The binder covered a largely helical surface on the lipase secretion chaperone of Klebsiella pneumoniae, where aromatic and aliphatic side chains lay among charged ones, beside a loop at the end of the chain. The effects on binding described here, like the structures behind them, were plausible computed predictions and were never measured.

Target sequence: MRTALVGAEATQRLETLDIQRNAWQQRVTGYLNQRDEVLHSNMSDNAKKQAIQQLRQQQISSSQEQLRLRTFETVHDQGGELP

Starting nanobody, numbered sequentially like the target: QVQLVESGGGLVQAGGSLRLSCAASGNIFENKLVGWYRQTPGSQRELVATINARGLDRAGNTNYVDSVKGRFTISGDNAKNTVYLQMSSLKPEDTAVYYCNLLDFEGPPLEEGAYWGQGTQVTVSS

In silico complex, binder last:
């Protein structure tokens, strides 16, 4: 009981973290794809900047993840592999 | 748990060169993105360059911010668990403390909570 109970609770927490991680990866990947659509559009440069700012706020919405996001944008824009 | 240690900074004249090192305590680079970042007093840390540690080959997995393209080269030595930043054509605006870190989709926010080493000071005089 002790090992099984502790194992079940730990397994459930790890599964919850995996679901949250997968959802975050999907939001980042979705954001980058939508950003690509904006960048390749016929909008003016200023309109592109504003549209991307709105996408970032809507999809990511965390001031504490901005450096990670800018890193991923830089890698993505240059055709690099994300982790 | 991997520890990263920066070294190689110093005082250099504008136009000069330095090579920074980011030494890791373990063999985790093959599964992570490694980034060089820099920070001046009173400002937020900013990205400089990345290398995908899985592809520590000669080419395709390095990325740079526009302000350093053509001047800085990031590279890795898998046998030494070390990532390098070769800086050339240095400008006074490159003066900063330089840090390296591992990047994944998750982990403590880089702005706070994440572990950062002491960094290595680069000072470019005019």
């Amino acid at each position: 009981m002790r090992t099984a109970l502790v194992g079940a609770e730990a397994t459930q927490r790890l599964e919850t973290l995996d679901i949250q991680r997968n959802a975050w990866q999907q939001r980042v990947t979705g954001y980058l794809n939508q950003r690509d659509e904006v960048l390749h559009s016929n909008m003016s440069d200023n309109a592109k900047k504003q549209a991307i700012q709105q996408l970032r706020q809507q999809q990511i919405s965390s001031s504490q993840e901005q450096l990670r996001l800018r890193t991923f944008e830089t890698v993505h824009d240059q055709g690099g592999e994300l982790p | 748990q991997v520890q990263l240690v920066e070294s190689g900074g110093g005082l250099v004249q504008a136009g000069g060169s330095l090579r920074l090192s980011c030494a890791a305590s373990g063999n985790i680079f093959e599964n992570k993105l490694v980034g060089w970042y820099r920070q001046t007093p009173g400002s937020q840390r900013e990205l400089v360059a990345t290398i995908n540690a899985r592809g520590l080959d000669r080419a395709g997995n390095t990325n740079y911010v526009d302000s350093v393209k053509g001047r800085f080269t990031i590279s890795g030595d898998n046998a030494k668990n070390t990532v390098y930043l070769q800086m050339s054509s240095l400008k006074p605006e490159d003066t900063a403390v330089y840090y390296c870190n591992l990047l994944d989709f998750e982990g403590p926010p880089l702005e706070e909570g994440a572990y950062w080493g002491q960094g290595t000071q680069v000072t470019v005089s005019s």

The nanobody's CDR3 loop ran across target Trp24, Gln64, Leu67, Arg68 and Phe72, with its backbone hydrogen-bonding to Arg68. Binder framework residues, including Tyr37, Leu47 and Asn63, covered the target helix from Leu67 to Gln78, while CDR1 and CDR2 reached the target's terminal loop. Each round edited the best design so far.

Round 1 tried L33N/L103A. Binder Leu33, in CDR1, had rested against target Phe72 and Pro83, and Leu103, in CDR3, against target Arg68, Thr71 and Phe72. The bottom line was much poorer predicted binding. The variant could not be placed reliably, but trading both leucines for a polar and a small side chain probably removed the hydrophobic cover over Phe72.

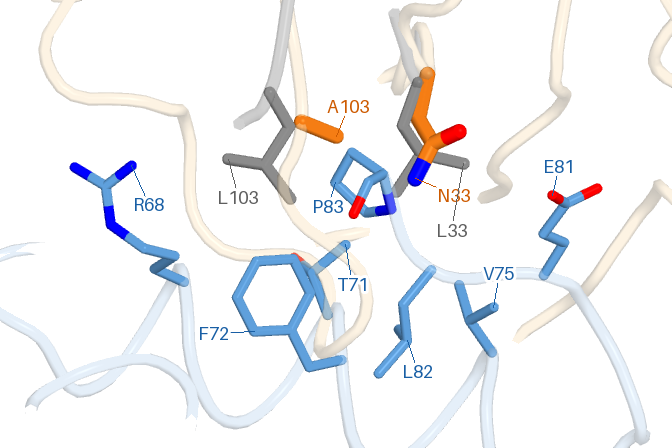
L33N/L103A laid onto the earlier pose, with old side chains gray, new ones orange and target residues, including Phe72 and Pro83, blue. These views use one predicted model apiece and draw its polar contacts as dashes; some don't hold up in repeat predictions, and the text doesn't count them.

Round 2 made E106D/E112S in CDR3. Binder Glu106 had only grazed target Arg21, Trp24 and Arg68, and Glu112 had grazed target Gln64. With these edits in place, the binder was predicted to underperform the starting design. Asp106 gained packing and a backbone hydrogen bond with Arg21, but binder Phe105 lost its bond to Trp24 and binder Pro109 left Gln64. The new attachment may have pulled the loop off other supports.

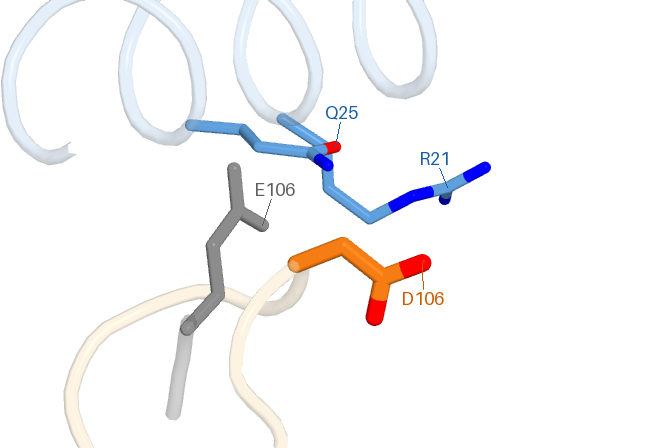
E106D near target Arg21 and Gln25, with the old binder laid onto the new pose.

Round 3 introduced E106G/G107L, changing the lightly engaged Glu106 and its neighbour Gly107, whose backbone bonded to target Arg68. The computed verdict for binding was impairment. Leu107 kept that bond and binder Pro109 gained packing, but binder Leu110 came off target Leu67 and Arg68, and binder Glu111 off target Gln64. Moving the glycine probably changed how the loop turned.

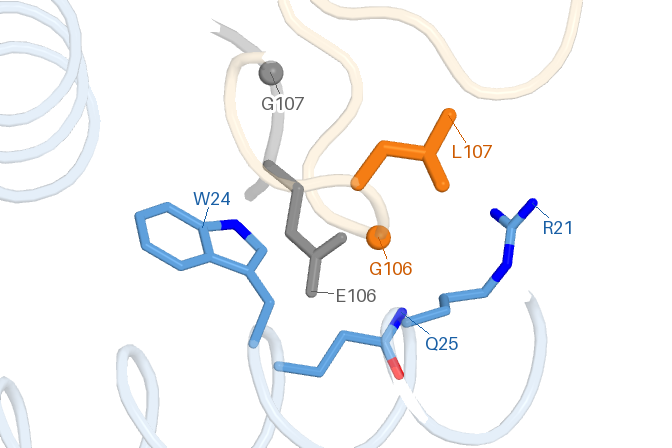
E106G/G107L near target Arg21, Trp24 and Gln25, with the old binder laid onto the new pose.

Round 4 tested L103I/F105I. Binder Leu103 had lain against target Arg68, Thr71 and Phe72, while Phe105, also in CDR3, had nestled among target Trp24, Gln25, Val28, Phe72, Leu82 and Pro83. The prediction came down to poorer binding. Ile103 lost Arg68, and Ile105 retained only Pro83. Hydrophobicity alone seemed insufficient, perhaps because isoleucine branches close to the backbone and fills space differently.

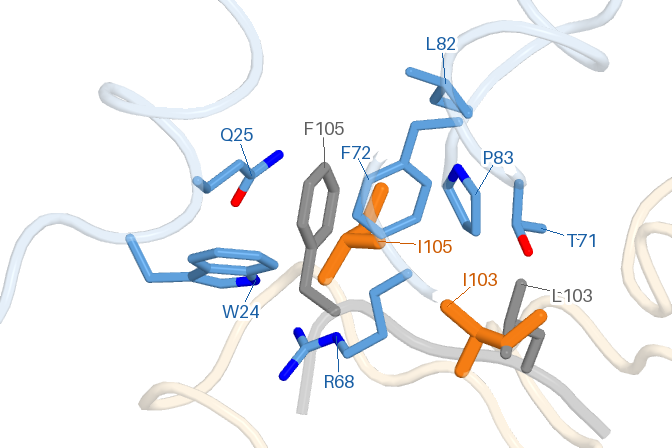
L103I/F105I among target Trp24, Arg68, Phe72 and Pro83.

Round 5 made D104E/P109R in CDR3, where the backbone of Asp104 had bonded to target Arg68 and Pro109 had leaned on target Gln64. So edited, the binder fell behind the starting design in predicted binding. Glu104 only brushed the target, Arg109 found no steady partner, and the backbone bonds from binder positions 104, 107 and 108 to Arg68 disappeared. Either edit could have distorted the turn around that arginine.

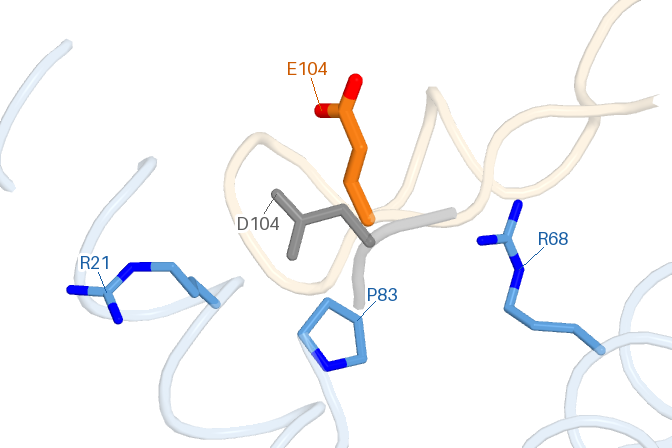
D104E beside target Arg21, Arg68 and Pro83.

Round 6 tried P108E/E112N. In CDR3, Pro108 had made a backbone hydrogen bond to target Arg68, and Glu112 had lightly touched target Gln64. The predicted verdict was a large impairment of binding. No trustworthy pose emerged to explain it, although losing proline's ring could have loosened the loop.

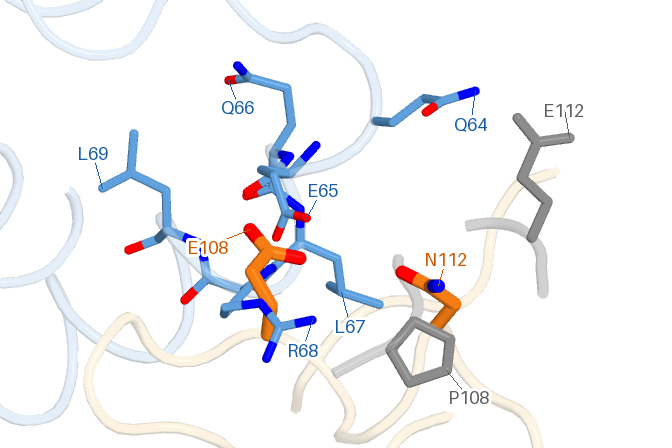
P108E/E112N laid onto the earlier pose, near target Gln64, Glu65 and Arg68.

Round 7 introduced D104Y/F105Y, replacing the aspartate whose backbone held target Arg68 and the phenylalanine seated between target Trp24 and Phe72. The upshot was poorer predicted binding. Both tyrosines merely skimmed the surface, and binder Leu110 and Glu111 lost packing. Adjacent bulky rings may have been more than this site could accommodate.

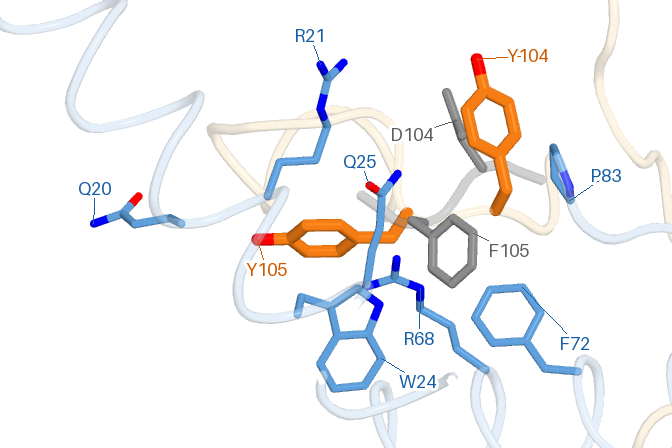
D104Y/F105Y near target Trp24, Arg68 and Phe72.

Round 8 tested P108Q/L110I. Binder Pro108 had bonded through its backbone to target Arg68, and Leu110, further along CDR3, had covered target Leu67 and Arg68. With this pair in place, the binder was predicted to fall far short of the starting design. Its placement was too uncertain to read contacts from, so a change in loop shape remained a guess.

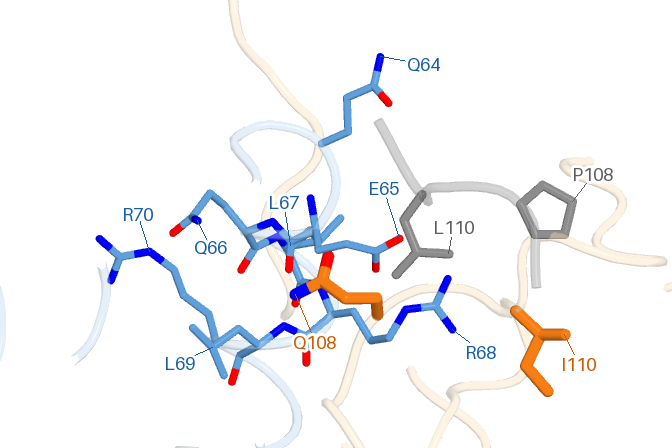
P108Q/L110I laid onto the earlier pose, near target Gln64, Leu67 and Arg68.

Round 9 made F105N/E111T. Binder Phe105 had filled the site lined by target Trp24, Val28 and Phe72, while Glu111, in CDR3, had touched target Gln64 and bonded to the backbone of target Gln66 and Leu67. The computed verdict for binding was improvement, and both edits were carried forward.

Asn105 hydrogen-bonded to Trp24, made a backbone bond with target Gln25, and still packed against target Phe72 and Pro83. Binder Asp104 and Glu106 gained salt bridges to target Arg68 and Arg21 respectively, and binder Pro108 settled against Trp24. Thr111 had no lasting contact, and binder Leu110 lost its packing. The small amide may have let the loop reseat around polar partners, though neither edit was tested alone.

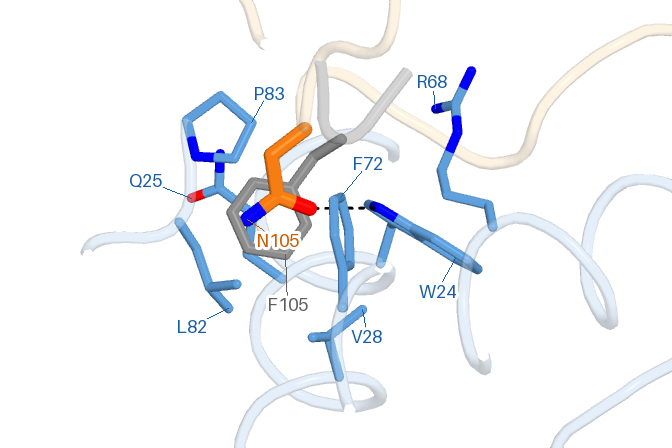
F105N among target Trp24, Gln25, Phe72 and Pro83.

Round 10 applied E106K/G107S to this new design, in which Glu106 had formed a salt bridge with target Arg21 and Gly107 a backbone bond with target Arg68. The bottom line was weaker predicted binding. Both interactions vanished, leaving the new residues just brushing target Trp24 and Arg68. Lysine was probably unwelcome near the arginines, and serine may have restricted the turn.

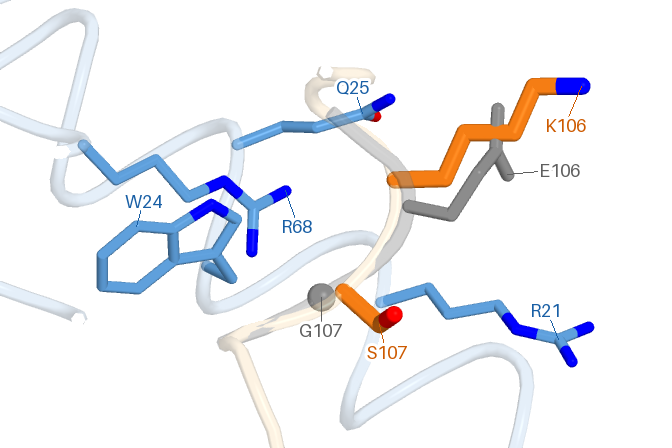
E106K/G107S near target Arg21, Trp24 and Arg68.

Round 11 tried N52H/P109G. Binder Asn52, in CDR2, had scarcely reached target Glu81, while Pro109 by then lay against target Gln64, Glu65 and Arg68. With these edits in place, the binder was predicted to outperform the best design so far, and both were kept. His52 packed against target Glu81 and Pro83. Gly109 made little contact, but binder Leu110 gained packing on Gln64 and Arg68. The larger histidine may have closed a gap while glycine freed its neighbour to settle, but their contributions could not be separated.

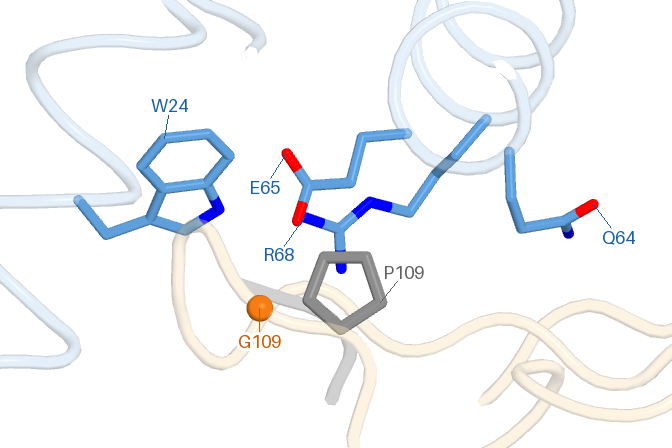
P109G near target Gln64, Glu65 and Arg68.

Round 12 introduced P108H/L110I. Binder Pro108 had rested on target Trp24 and bonded to target Arg68, and Leu110 had lain across target Gln64, Glu65 and Arg68. The modelled verdict was severely impaired binding. No dependable pose was found. As with the earlier proline replacements, loss of a preformed turn was a possible cause, but Ile110 could also have contributed.

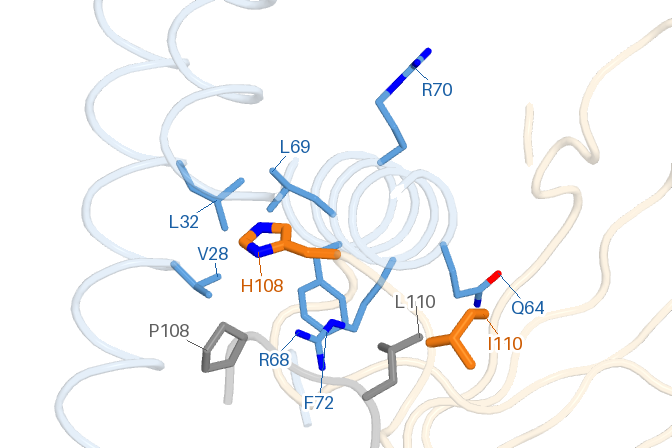
P108H/L110I laid onto the earlier pose, near target Gln64, Arg68 and Phe72.

Round 13 tested D104A/N105V. Binder Asp104 had held target Arg68 by a salt bridge and a backbone bond, and Asn105 had hydrogen-bonded with target Trp24, Gln25 and the backbone of Pro83. The prediction came down to much poorer binding. Those bonds were lost, Val105 lay against target Arg21 and Trp24 instead, and binder Gly107 and Pro108 released Arg68. The polar side chains had probably helped position the surrounding backbone.

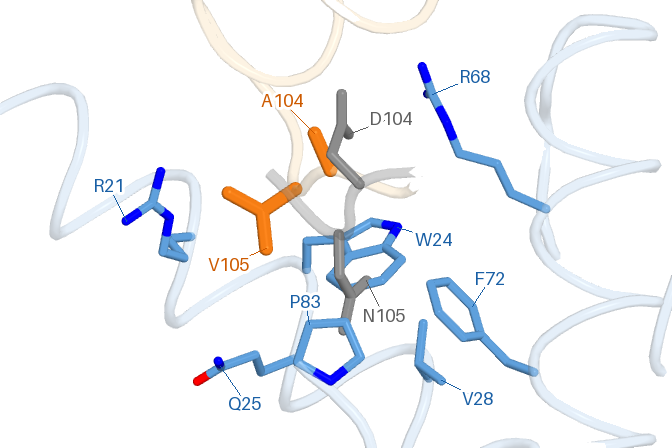
D104A/N105V among target Arg21, Trp24, Arg68 and Pro83.

Round 14 made L103E/G113L in CDR3. Leu103 had packed against target Arg68, Thr71 and Phe72, whereas Gly113 had hardly met target Gln64. Carrying both edits, the binder was predicted to trail the best design so far by a wide margin. Glu103 formed a salt bridge with Arg68 and Leu113 leaned on the same residue, but the pose shifted and binder Asp104 lost its hold there. The new acid may have competed for an arginine that already had a partner.

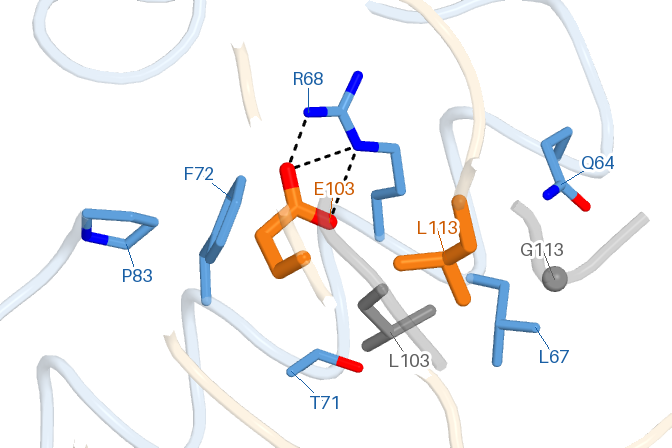
L103E/G113L near target Gln64, Arg68, Thr71 and Phe72.

Round 15 tried E106G/G109P. Binder Glu106 had rested against target Arg21, and Gly109 had skimmed target Glu65 and Arg68. The computed verdict was a large loss of binding. Gly106 barely reached Arg21. The restored proline touched Glu65, but binder Leu110 left target Gln64 and Arg68, and binder Asn105 lost its bond to target Pro83. This fitted the idea that glycine at 109 helped Leu110 settle, without isolating that effect.

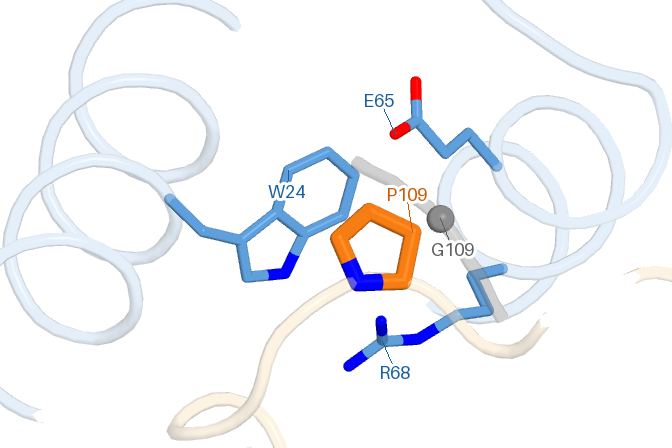
G109P beside target Trp24, Glu65 and Arg68.

Round 16 introduced R58Y/P108D. Binder Arg58, in CDR2, had made no steady contact, while Pro108 had engaged target Trp24 and Arg68. The upshot was far weaker predicted binding. There was no reliable pose to inspect. The proline edit seemed the likelier cause, given its place in the interface, although an indirect effect of Tyr58 remained possible.

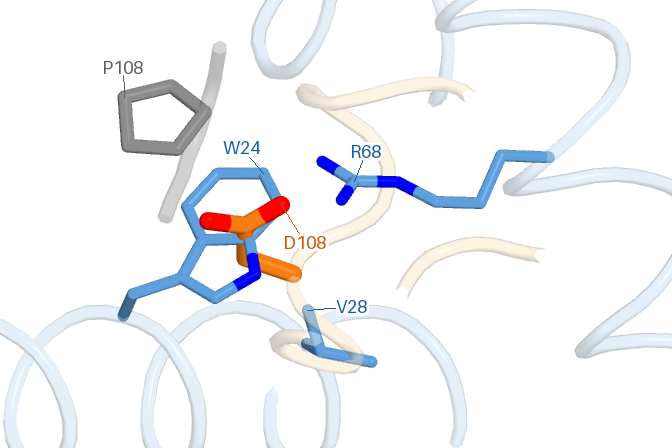
P108D laid onto the earlier pose, near target Trp24, Val28 and Arg68.

Round 17 tested N105F/P108G. Binder Asn105 had linked target Trp24, Gln25 and Pro83 through hydrogen bonds, and Pro108 had touched Trp24 and bonded to target Arg68. With the pair in place, the binder was predicted to greatly underperform the best design so far. Phe105 recovered most of its original packing and Gly108 kept the backbone bond, but Arg68 lost its salt bridge with binder Asp104 and its bond with binder Gly107. Aromatic packing apparently could not make up for lost polar contacts and a looser turn.

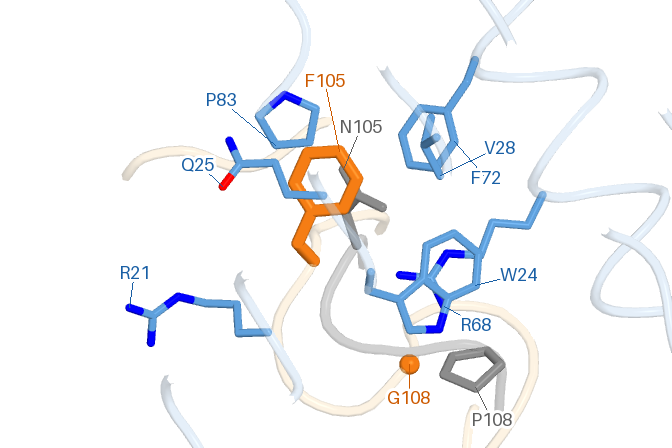
N105F/P108G among target Trp24, Val28, Arg68 and Phe72.

Round 18 made E106I/G107Y, where binder Glu106 had leaned on target Arg21 and Gly107 had bonded to target Arg68. The predicted verdict for binding was a large impairment. Ile106 kept contact with Arg21 and made a backbone bond to Arg68, while Tyr107 touched target Trp24 and hydrogen-bonded to target Glu65. However, binder Asn105 lost its bonds with target Gln25 and Pro83 and its packing on target Phe72. The added bulk may have levered it out of position.

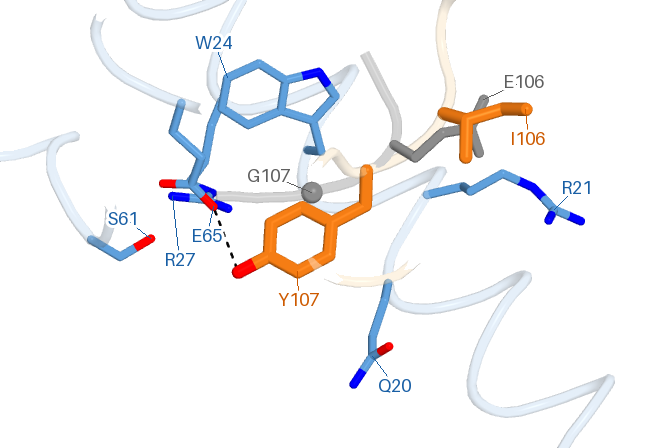
E106I/G107Y near target Arg21, Trp24 and Glu65.

The best design overall came from round 11 and carried N52H/F105N/P109G/E111T. It was predicted to bind far better than the starting nanobody, with moderate confidence in the modelled interface.

Final sequence: QVQLVESGGGLVQAGGSLRLSCAASGNIFENKLVGWYRQTPGSQRELVATIHARGLDRAGNTNYVDSVKGRFTISGDNAKNTVYLQMSSLKPEDTAVYYCNLLDNEGPGLTEGAYWGQGTQVTVSS

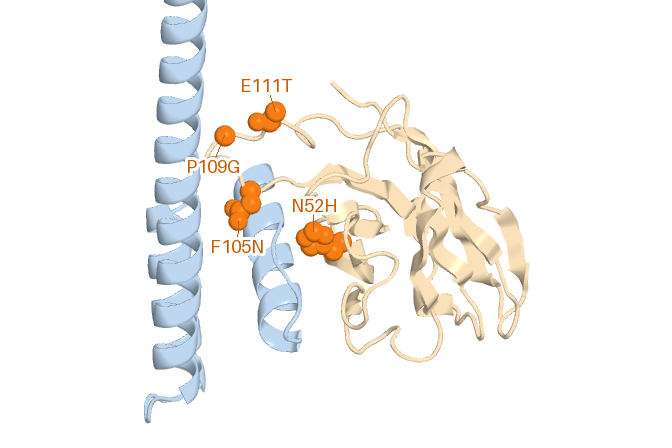
The whole final complex, with the target pale blue, the binder pale orange and the side chains that differ from the start as orange spheres.

Taken together, the predictions favored a binder that covered the target's hydrophobic patches and wrapped a precisely shaped CDR3 around target Arg68. Binder Leu33 and Leu103 supplied nonpolar packing on target Phe72. The unedited Tyr37, Leu47, Thr50, Asn63, Tyr64 and Trp116 of the binder held the target helix from Leu67 to Gln78, and binder His52 reached the terminal loop.

Within CDR3, the predictions favored aspartate at 104 for target Arg68, a small hydrogen-bonding amide at 105 between target Trp24 and Pro83, and glutamate at 106 beside target Arg21. These were followed by Gly107, Pro108 and Gly109, which appeared to present the backbone to Arg68 and let binder Leu110 pack. Because edits came in pairs, each single-position preference remained an inference. The changes to avoid, by these predictions, were replacing Pro108, removing the leucines over Phe72, putting a positive charge at 106 and adding bulk at 104 or 107. New contacts generally did not pay when they loosened the loop's hold on Arg68 or displaced Asn105.